A phenylalanine on a strand of this exodeoxyribonuclease, from an unclassified Takahashivirus, marks the site where a 63-residue, three-helix minibinder is modelled. All structures and outcomes here come from computation, and none has been measured in an experiment.

Target, possibly one domain of the enzyme: MADITLTDKQNKAKNECLDWYFGRETNGKDPDRIFTIAGLAGTGKSTLVKFIIEEIGLDVDEVVFIAYTGMAANVLTRKGNVGASTIHKFIYHAIPVKDPETGEILKFIFRLKEKDEMDDKIKLVVIDEVSMVDTGMLNEVHSFGIRTMALGDPGYKLAWV

Starting binder: QLSFSEFAKIFESMSPEQVRELIRAIKERFGLEDESDEDVAIDAYDLLKSGGFLDEFRRLARQ

The two are predicted to dock like this:
């Protein structure tokens, strides 16, 4: 990122995000809301998020990136692939219901994780492509009480769920 | 396109034989025979969606 200059719009978004993260806002908005960055395209969002993470001072294991789609290969590489996941894998367990006599799986139930089942090192959740995520799933992510920010398409804004 | 929530409802309603067949089929198609059934189950939506098998999943569930 050497010698990268943020645009005025990017600097404004960065400073607003930092104020939100550190509890410095004076805009009357819910300080516990999902913070949304919209109106940027391509590598501009990833550059901005990287800058924000560095300025907050978070380590790689303190930030998780989640998305609704695009993580299919993670099953094959899951042990070596940290910091990225699909949203449902981040928030749910698949719970088998077994026949007590045979041990045979009868069905699976998807259960929302408890807060103490989340990695307690995670300080920031980043939701990529938030326009594809329904409100119910956003509420479930937010329910873990971890600072959550979302990256949207142009014109998509989510100030609060 | 089938959402995760819709997938989960269908999956939770499947018969035990259908569940076992689905898990076995996913393991075979994706080379995941060494993975636990639970790990395959949580990944099933992503695997079926990325592999283009959601239509086959719907057909299996209807039987």
């Amino acid at each position: 990122m050497a010698d990268i200059t943020l645009t005025d719009k990017q600097n404004k978004a960065k400073n607003e995000c930092l104020d939100w993260y550190f509890g410095r806002e004076t805009n009357g908005k819910d300080p516990d809301r999902i913070f949304t960055i919209a109106g940027l395209a391509g590598t501009g969002k990833s550059t901005l998020v990287k800058f924000i993470i560095e300025e907050i001072g978070l380590d790689v294991d303190e930030v998780v990136f989640i998305a609704y789609t695009g993580m299919a290969a993670n099953v094959l590489t899951r042990k070596g692939n940290v910091g990225a996941s699909t949203i449902h894998k981040f928030i749910y367990h698949a719970i088998p219901v077994k026949d007590p006599e045979t041990g045979e799986i009868l069905k699976f139930i998807f259960r929302l994780k408890e807060k103490d089942e989340m990695d307690d090192k995670i300080k920031l959740v980043v939701i990529d492509e938030v326009s594809m995520v329904d409100t119910g799933m956003l509420n479930e992510v937010h329910s873990f009480g971890i600072r959550t920010m979302a990256l949207g398409d142009p014109g998509y804004k989510l100030a609060w769920v | 396109q089938l959402s995760f929530s819709e997938f989960a409802k269908i999956f939770e309603s499947m018969s035990p034989e259908q569940v076992r067949e689905l898990i076995r089929a996913i393991k075979e198609r994706f080379g995941l025979e060494d993975e636990s059934d639970e790990d395959v189950a949580i990944d099933a939506y992503d695997l079926l969606k990325s592999g283009g098998f959601l239509d086959e999943f719907r057909r299996l569930a209807r039987q």

Each trial mutates the parent sequence, the best design so far. Mutated positions are the binder's, while residues written like F110 are the target's unless assigned to the binder.

## Trial 1

What follows from F to Y at position 11 and S to D at position 50? The helix 1 phenylalanine packs against F108 and F110; the serine makes no lasting contact.

Result: The variant underperforms badly in silico, with no reliable placement on the target. A hydroxyl may suit this aromatic patch poorly, but the aspartate could also be responsible.

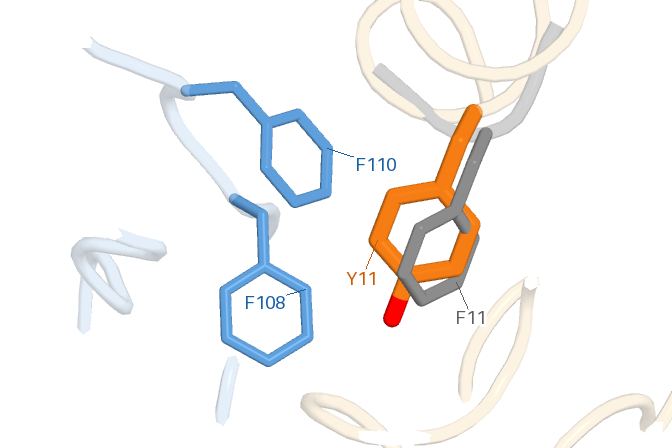
F to Y at position 11 near F108 and F110, with the old side chain gray, the new one orange and target residues blue. In every panel, a dashed line is a polar contact in that particular model; some don't hold up in repeat predictions, and the text doesn't count them.

## Trial 2

How do A to L at position 8 and D to W at position 43 fare? The alanine rests on F110, and the helix 3 aspartate forms salt bridges with R78 and K89.

Result: The pair underperforms in silico. Leucine still meets F110, but the binder's F4 and F7 lose it, suggesting crowding. Tryptophan only grazes T86 and K89.

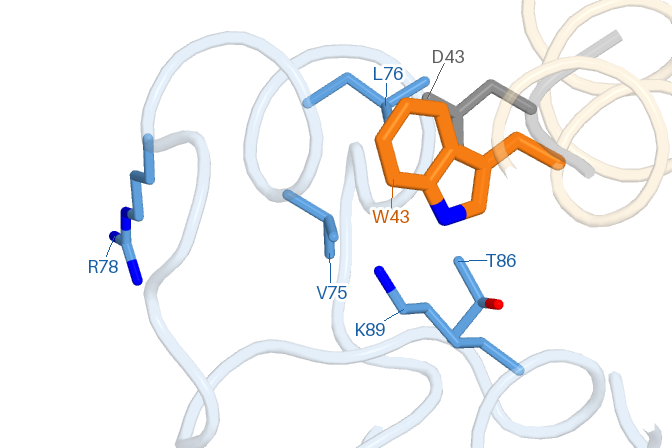
D to W at position 43, with R78, T86 and K89.

## Trial 3

What about S to T at position 15 and D to G at position 39? The loop serine brushes L106, and the aspartate brushes R78.

Result: The variant matches its parent in silico. Threonine remains marginal and glycine makes no lasting contact, so both positions seem peripheral.

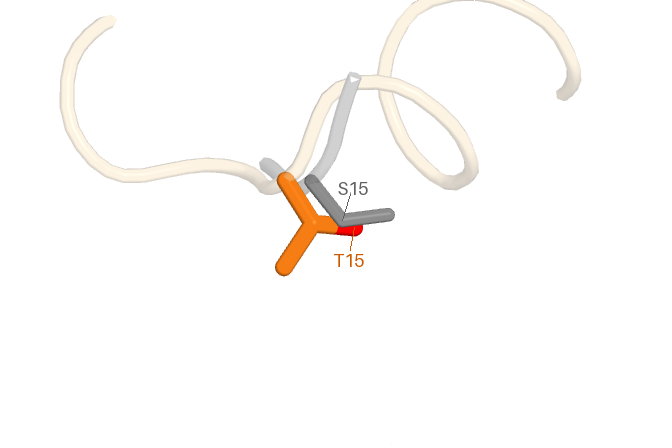
S to T at position 15, with no target residue near enough to draw.

## Trial 4

What happens with S to M at position 15, at the fringe of L106, and D to R at position 43, where aspartate pairs with R78 and K89?

Result: Performance in silico is about level. Methionine finds no partner, and arginine puts a positive charge near K89. The salt bridges may be worth little, as is common near solvent.

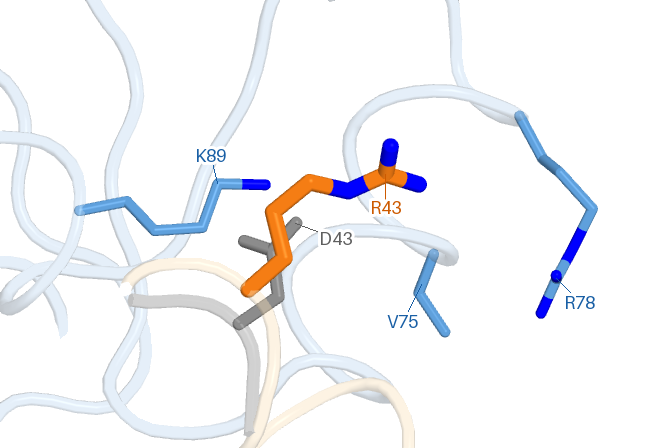
D to R at position 43, with V75, R78 and K89.

## Trial 5

What comes of F to Q at position 4, F to L at position 11, F to I at position 30 and Y to S at position 45? The binder's F4 lies against H88, Y92, F110 and M137, its backbone hydrogen-bonding to Y68. Position 11 covers F108 and F110, position 30 has no stable contact, and position 45 skims Y68 and H88.

Result: This combination greatly underperforms in silico and yields no dependable pose. Removing four aromatic rings could harm both interface and fold.

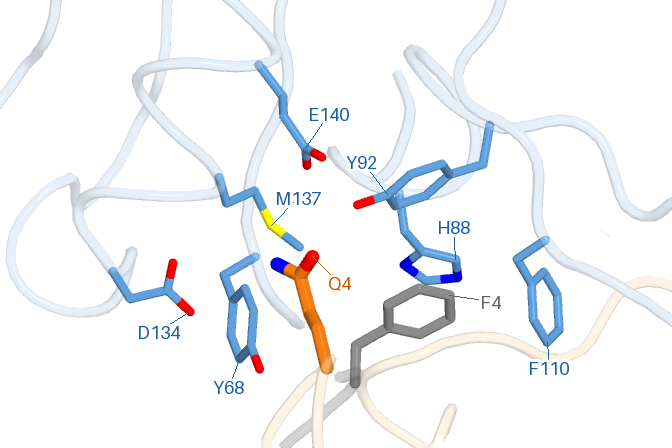
F to Q at position 4, overlaid on the parent's pose, with H88, Y92, F110 and M137.

## Trial 6

How does F to I at position 4, in the pocket lined by H88, Y92, F110 and M137, fare with F to I at position 30, off the interface?

Result: The variant underperforms by a wide margin in silico, and its placement is uncertain. Branched isoleucine may not fill a space suited to a flat ring, though position 30 could affect folding.

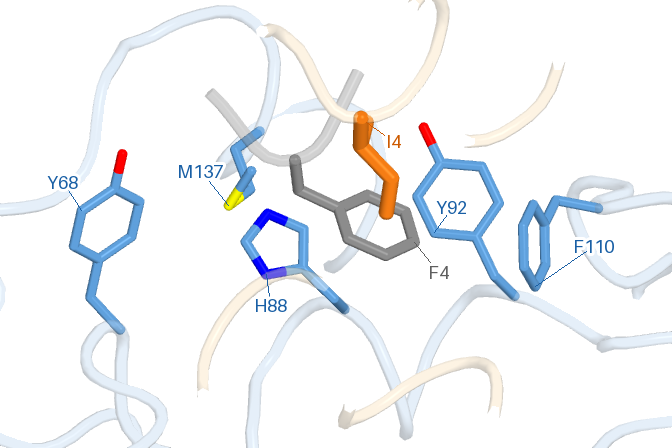
F to I at position 4, with H88, Y92, F110 and M137.

## Trial 7

What do A to I at position 8 and V to D at position 19 do? Alanine touches F110, while the helix 2 valine lies on K107 and F108.

Result: Together they underperform in silico. Isoleucine additionally reaches Y92. Aspartate hydrogen-bonds to the F108 backbone but stops packing against that residue. The cost of sheltering a charge may outweigh the new contacts.

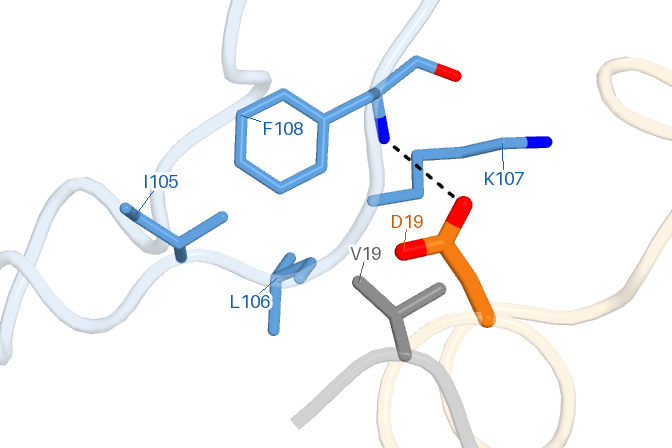
V to D at position 19, with K107 and F108.

## Trial 8

What is the effect of E to P at position 12 and E to Q at position 35? The first glutamate lies against I109 and hydrogen-bonds to the F110 backbone; the second, in a loop, grazes R78.

Result: No trustworthy pose emerges from a variant that severely underperforms in silico. Proline lacks a backbone amide hydrogen and may distort helix 1.

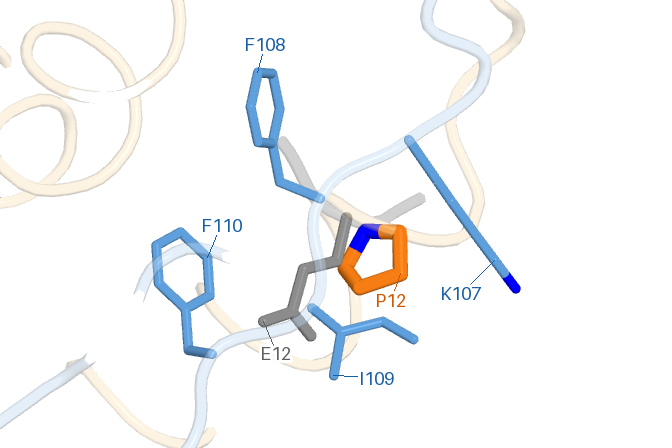
E to P at position 12, with F108, I109 and F110.

## Trial 9

How do F to M at position 4 and I to V at position 42 compare? Phenylalanine occupies the pocket by Y92. The helix 3 isoleucine contacts H88, K89, Y92, A94 and F110.

Result: The design underperforms in silico. Methionine keeps H88, Y92 and F110 but loses M137 and the Y68 bond. Valine retains only K89 and A94. Both probably leave space unfilled.

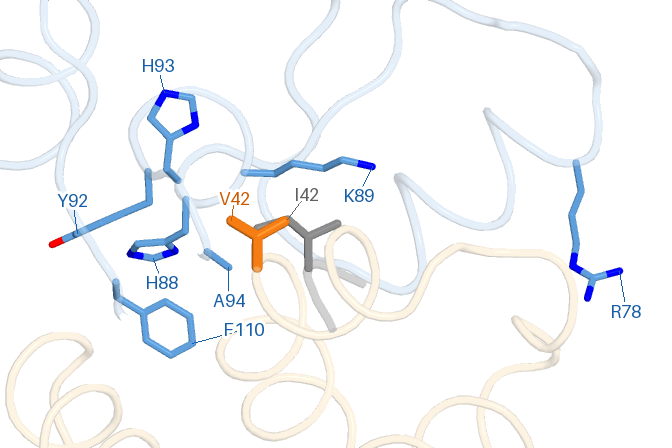
I to V at position 42, with H88, K89, Y92, A94 and F110.

## Trial 10

What results from D to E at position 39, which skims R78, and D to H at position 46, which hydrogen-bonds to T86 and H88?

Result: In silico, these mutations underperform. Glutamate grazes K89, and histidine bonds to the Y68 and G70 backbones. Meanwhile the binder's F4 loses M137 and its I23 loses F108, so the new bonds may come at the expense of packing.

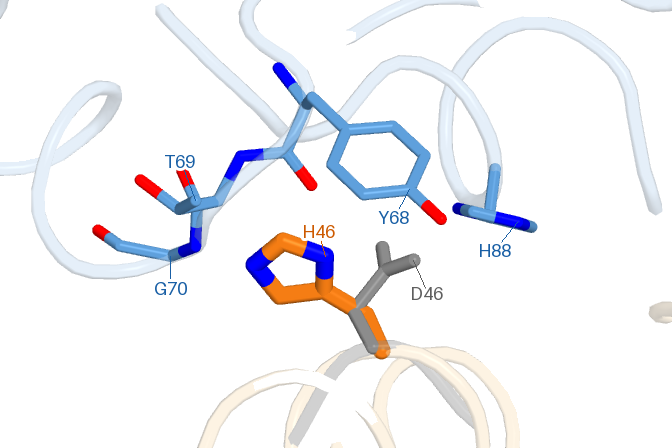
D to H at position 46, with the parent overlaid on the new pose, near Y68, T69, G70 and H88.

## Trial 11

What about F to T at position 4 and E to F at position 38? The phenylalanine sits among H88, Y92, F110 and M137, and the helix 3 glutamate lies on P96 and F108.

Result: The variant underperforms heavily in silico, without a credible pose. Threonine is probably too small for the pocket, and the added ring may crowd the strands.

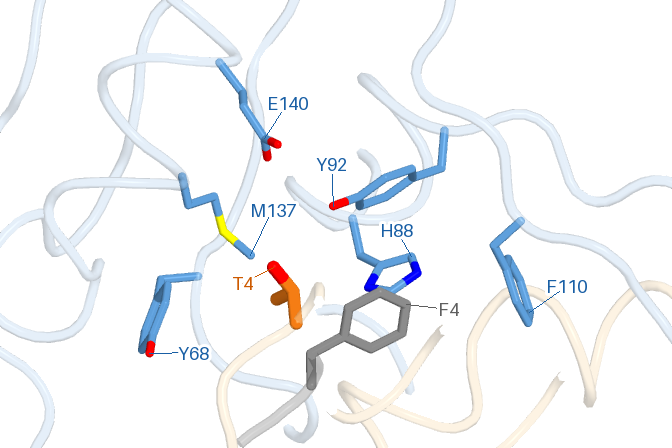
F to T at position 4, with H88, Y92, F110 and M137.

## Trial 12

How do V to T at position 19 and D to N at position 43 perform? Valine packs against K107 and F108; aspartate pairs with R78 and K89.

Result: The variant outperforms in silico and becomes the parent sequence. Threonine, shaped like valine and uncharged, keeps both contacts. Asparagine hydrogen-bonds to K89, and the binder's Y45 settles against H88. A neutral polar partner apparently suffices for K89, though neither mutation is tested alone.

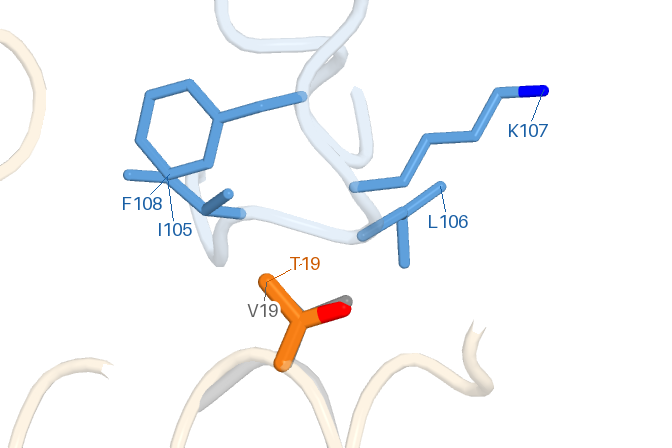
V to T at position 19, with K107 and F108.

## Trial 13

What happens with F to N at position 4, in the pocket by Y92, and E to G at position 12, which contacts I109 and F110?

Result: The pair underperforms sharply in silico. Asparagine makes only a hydrogen bond to H88, glycine has no lasting contact, and the binder's F7 and A8 leave F110. Helix 1 seems to lose its hydrophobic anchor.

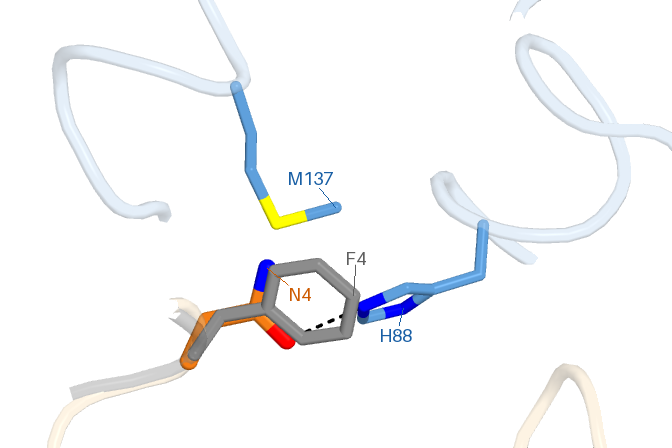
F to N at position 4, with the parent overlaid on the new pose, near H88 and M137.

## Trial 14

What follows from F to L at position 4, M to V at position 14, E to A at position 38 and Y to W at position 45? Position 4 fills the Y92 pocket, position 14 has no stable contact, position 38 touches P96, and position 45 touches H88.

Result: The design greatly underperforms in silico and cannot be placed reliably. This fits a preference for phenylalanine at position 4, but any of the mutations could contribute.

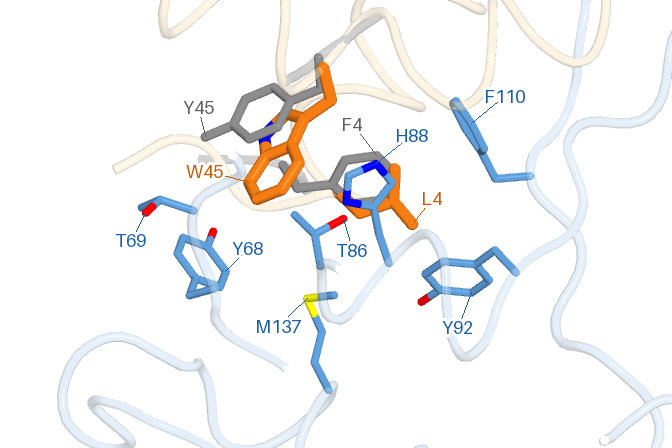
F to L at position 4 and Y to W at position 45, overlaid on the parent's pose, with Y68, H88, Y92 and F110.

## Trial 15

How do F to M at position 11, E to S at position 38, I to L at position 42 and K to R at position 49 fare? The old residues respectively cover F108 and F110, touch P96, pack among K89, Y92, A94 and F110, and graze T69.

Result: This set outperforms in silico and is carried forward. Methionine keeps F110, serine hydrogen-bonds to the A94 backbone, and leucine trades Y92 for packing on H88. Arginine lies against Y68 and hydrogen-bonds to it, backbone included. Helix 3 plausibly fits more closely, although the credit cannot be divided.

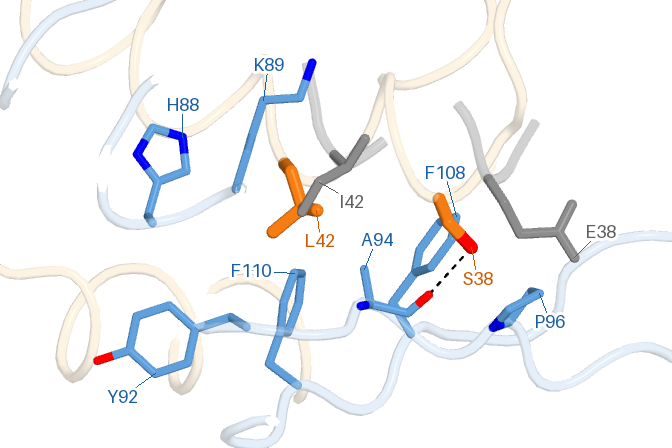
I to L at position 42 and E to S at position 38, with H88, K89, A94, P96 and F110.

## Trial 16

What do Q to R at position 1 and E to N at position 12 do? The terminal glutamine brushes Y68, and the glutamate bonds to the F110 backbone.

Result: Outperforming in silico, the variant becomes the parent sequence. Arginine packs on Y68 and hydrogen-bonds to the M132 backbone, while asparagine merely skims F108. The new contacts suggest that arginine's reach helps and that the glutamate's bond is dispensable.

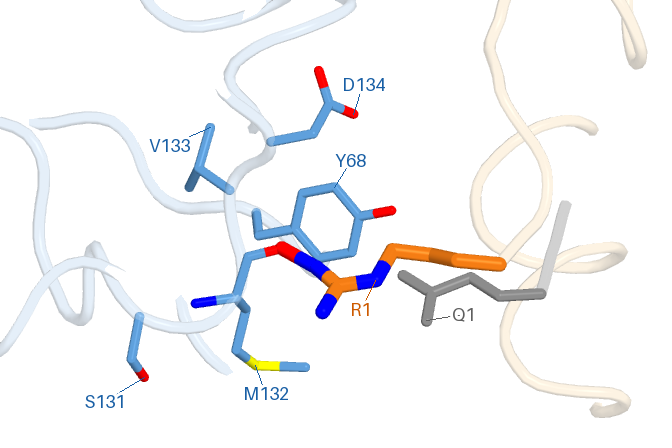
Q to R at position 1, with Y68 and M132.

## What the target wants

The best design combines the mutations of trials 12, 15 and 16. It far outperforms the starting binder in silico, with a confidently predicted interface.

Final binder: RLSFSEFAKIMNSMSPEQTRELIRAIKERFGLEDESDSDVALNAYDLLRSGGFLDEFRRLARQ

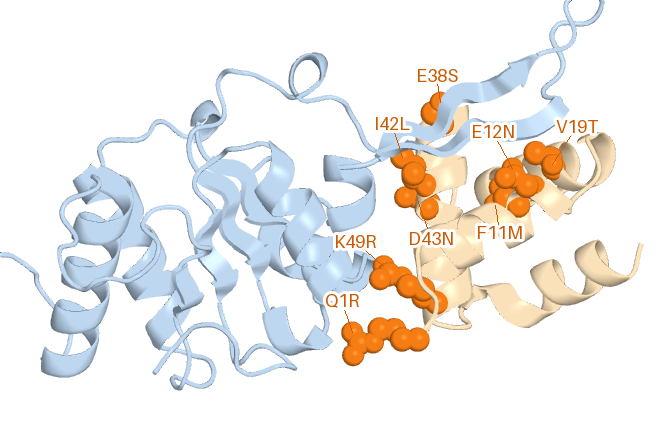
The final complex, with the target pale blue, the binder pale orange and side chains changed from the start as orange spheres.

The predictions favor hydrophobic cover for the target's aromatic residues. Binder positions 4, 7, 8, 11, 41 and 42 surround F110, while 19, 23, 37 and 41 meet F108. Phenylalanine is preferred at position 4, where every replacement underperforms, though always alongside other mutations. Small alanine suits position 8, leucine suits 42, and methionine is accepted at 11.

Around this core, the favored design uses neutral polar side chains: threonine at 19, serine at 38 for the A94 backbone, and asparagine at 43 for K89. Arginines at 1 and 49 reach Y68.

The predictions argue against smaller residues at 4 and 42, bulk at 8, negative charge at 19, and helix-disrupting proline or glycine at 12. They also disfavor gaining peripheral hydrogen bonds at the cost of aromatic packing.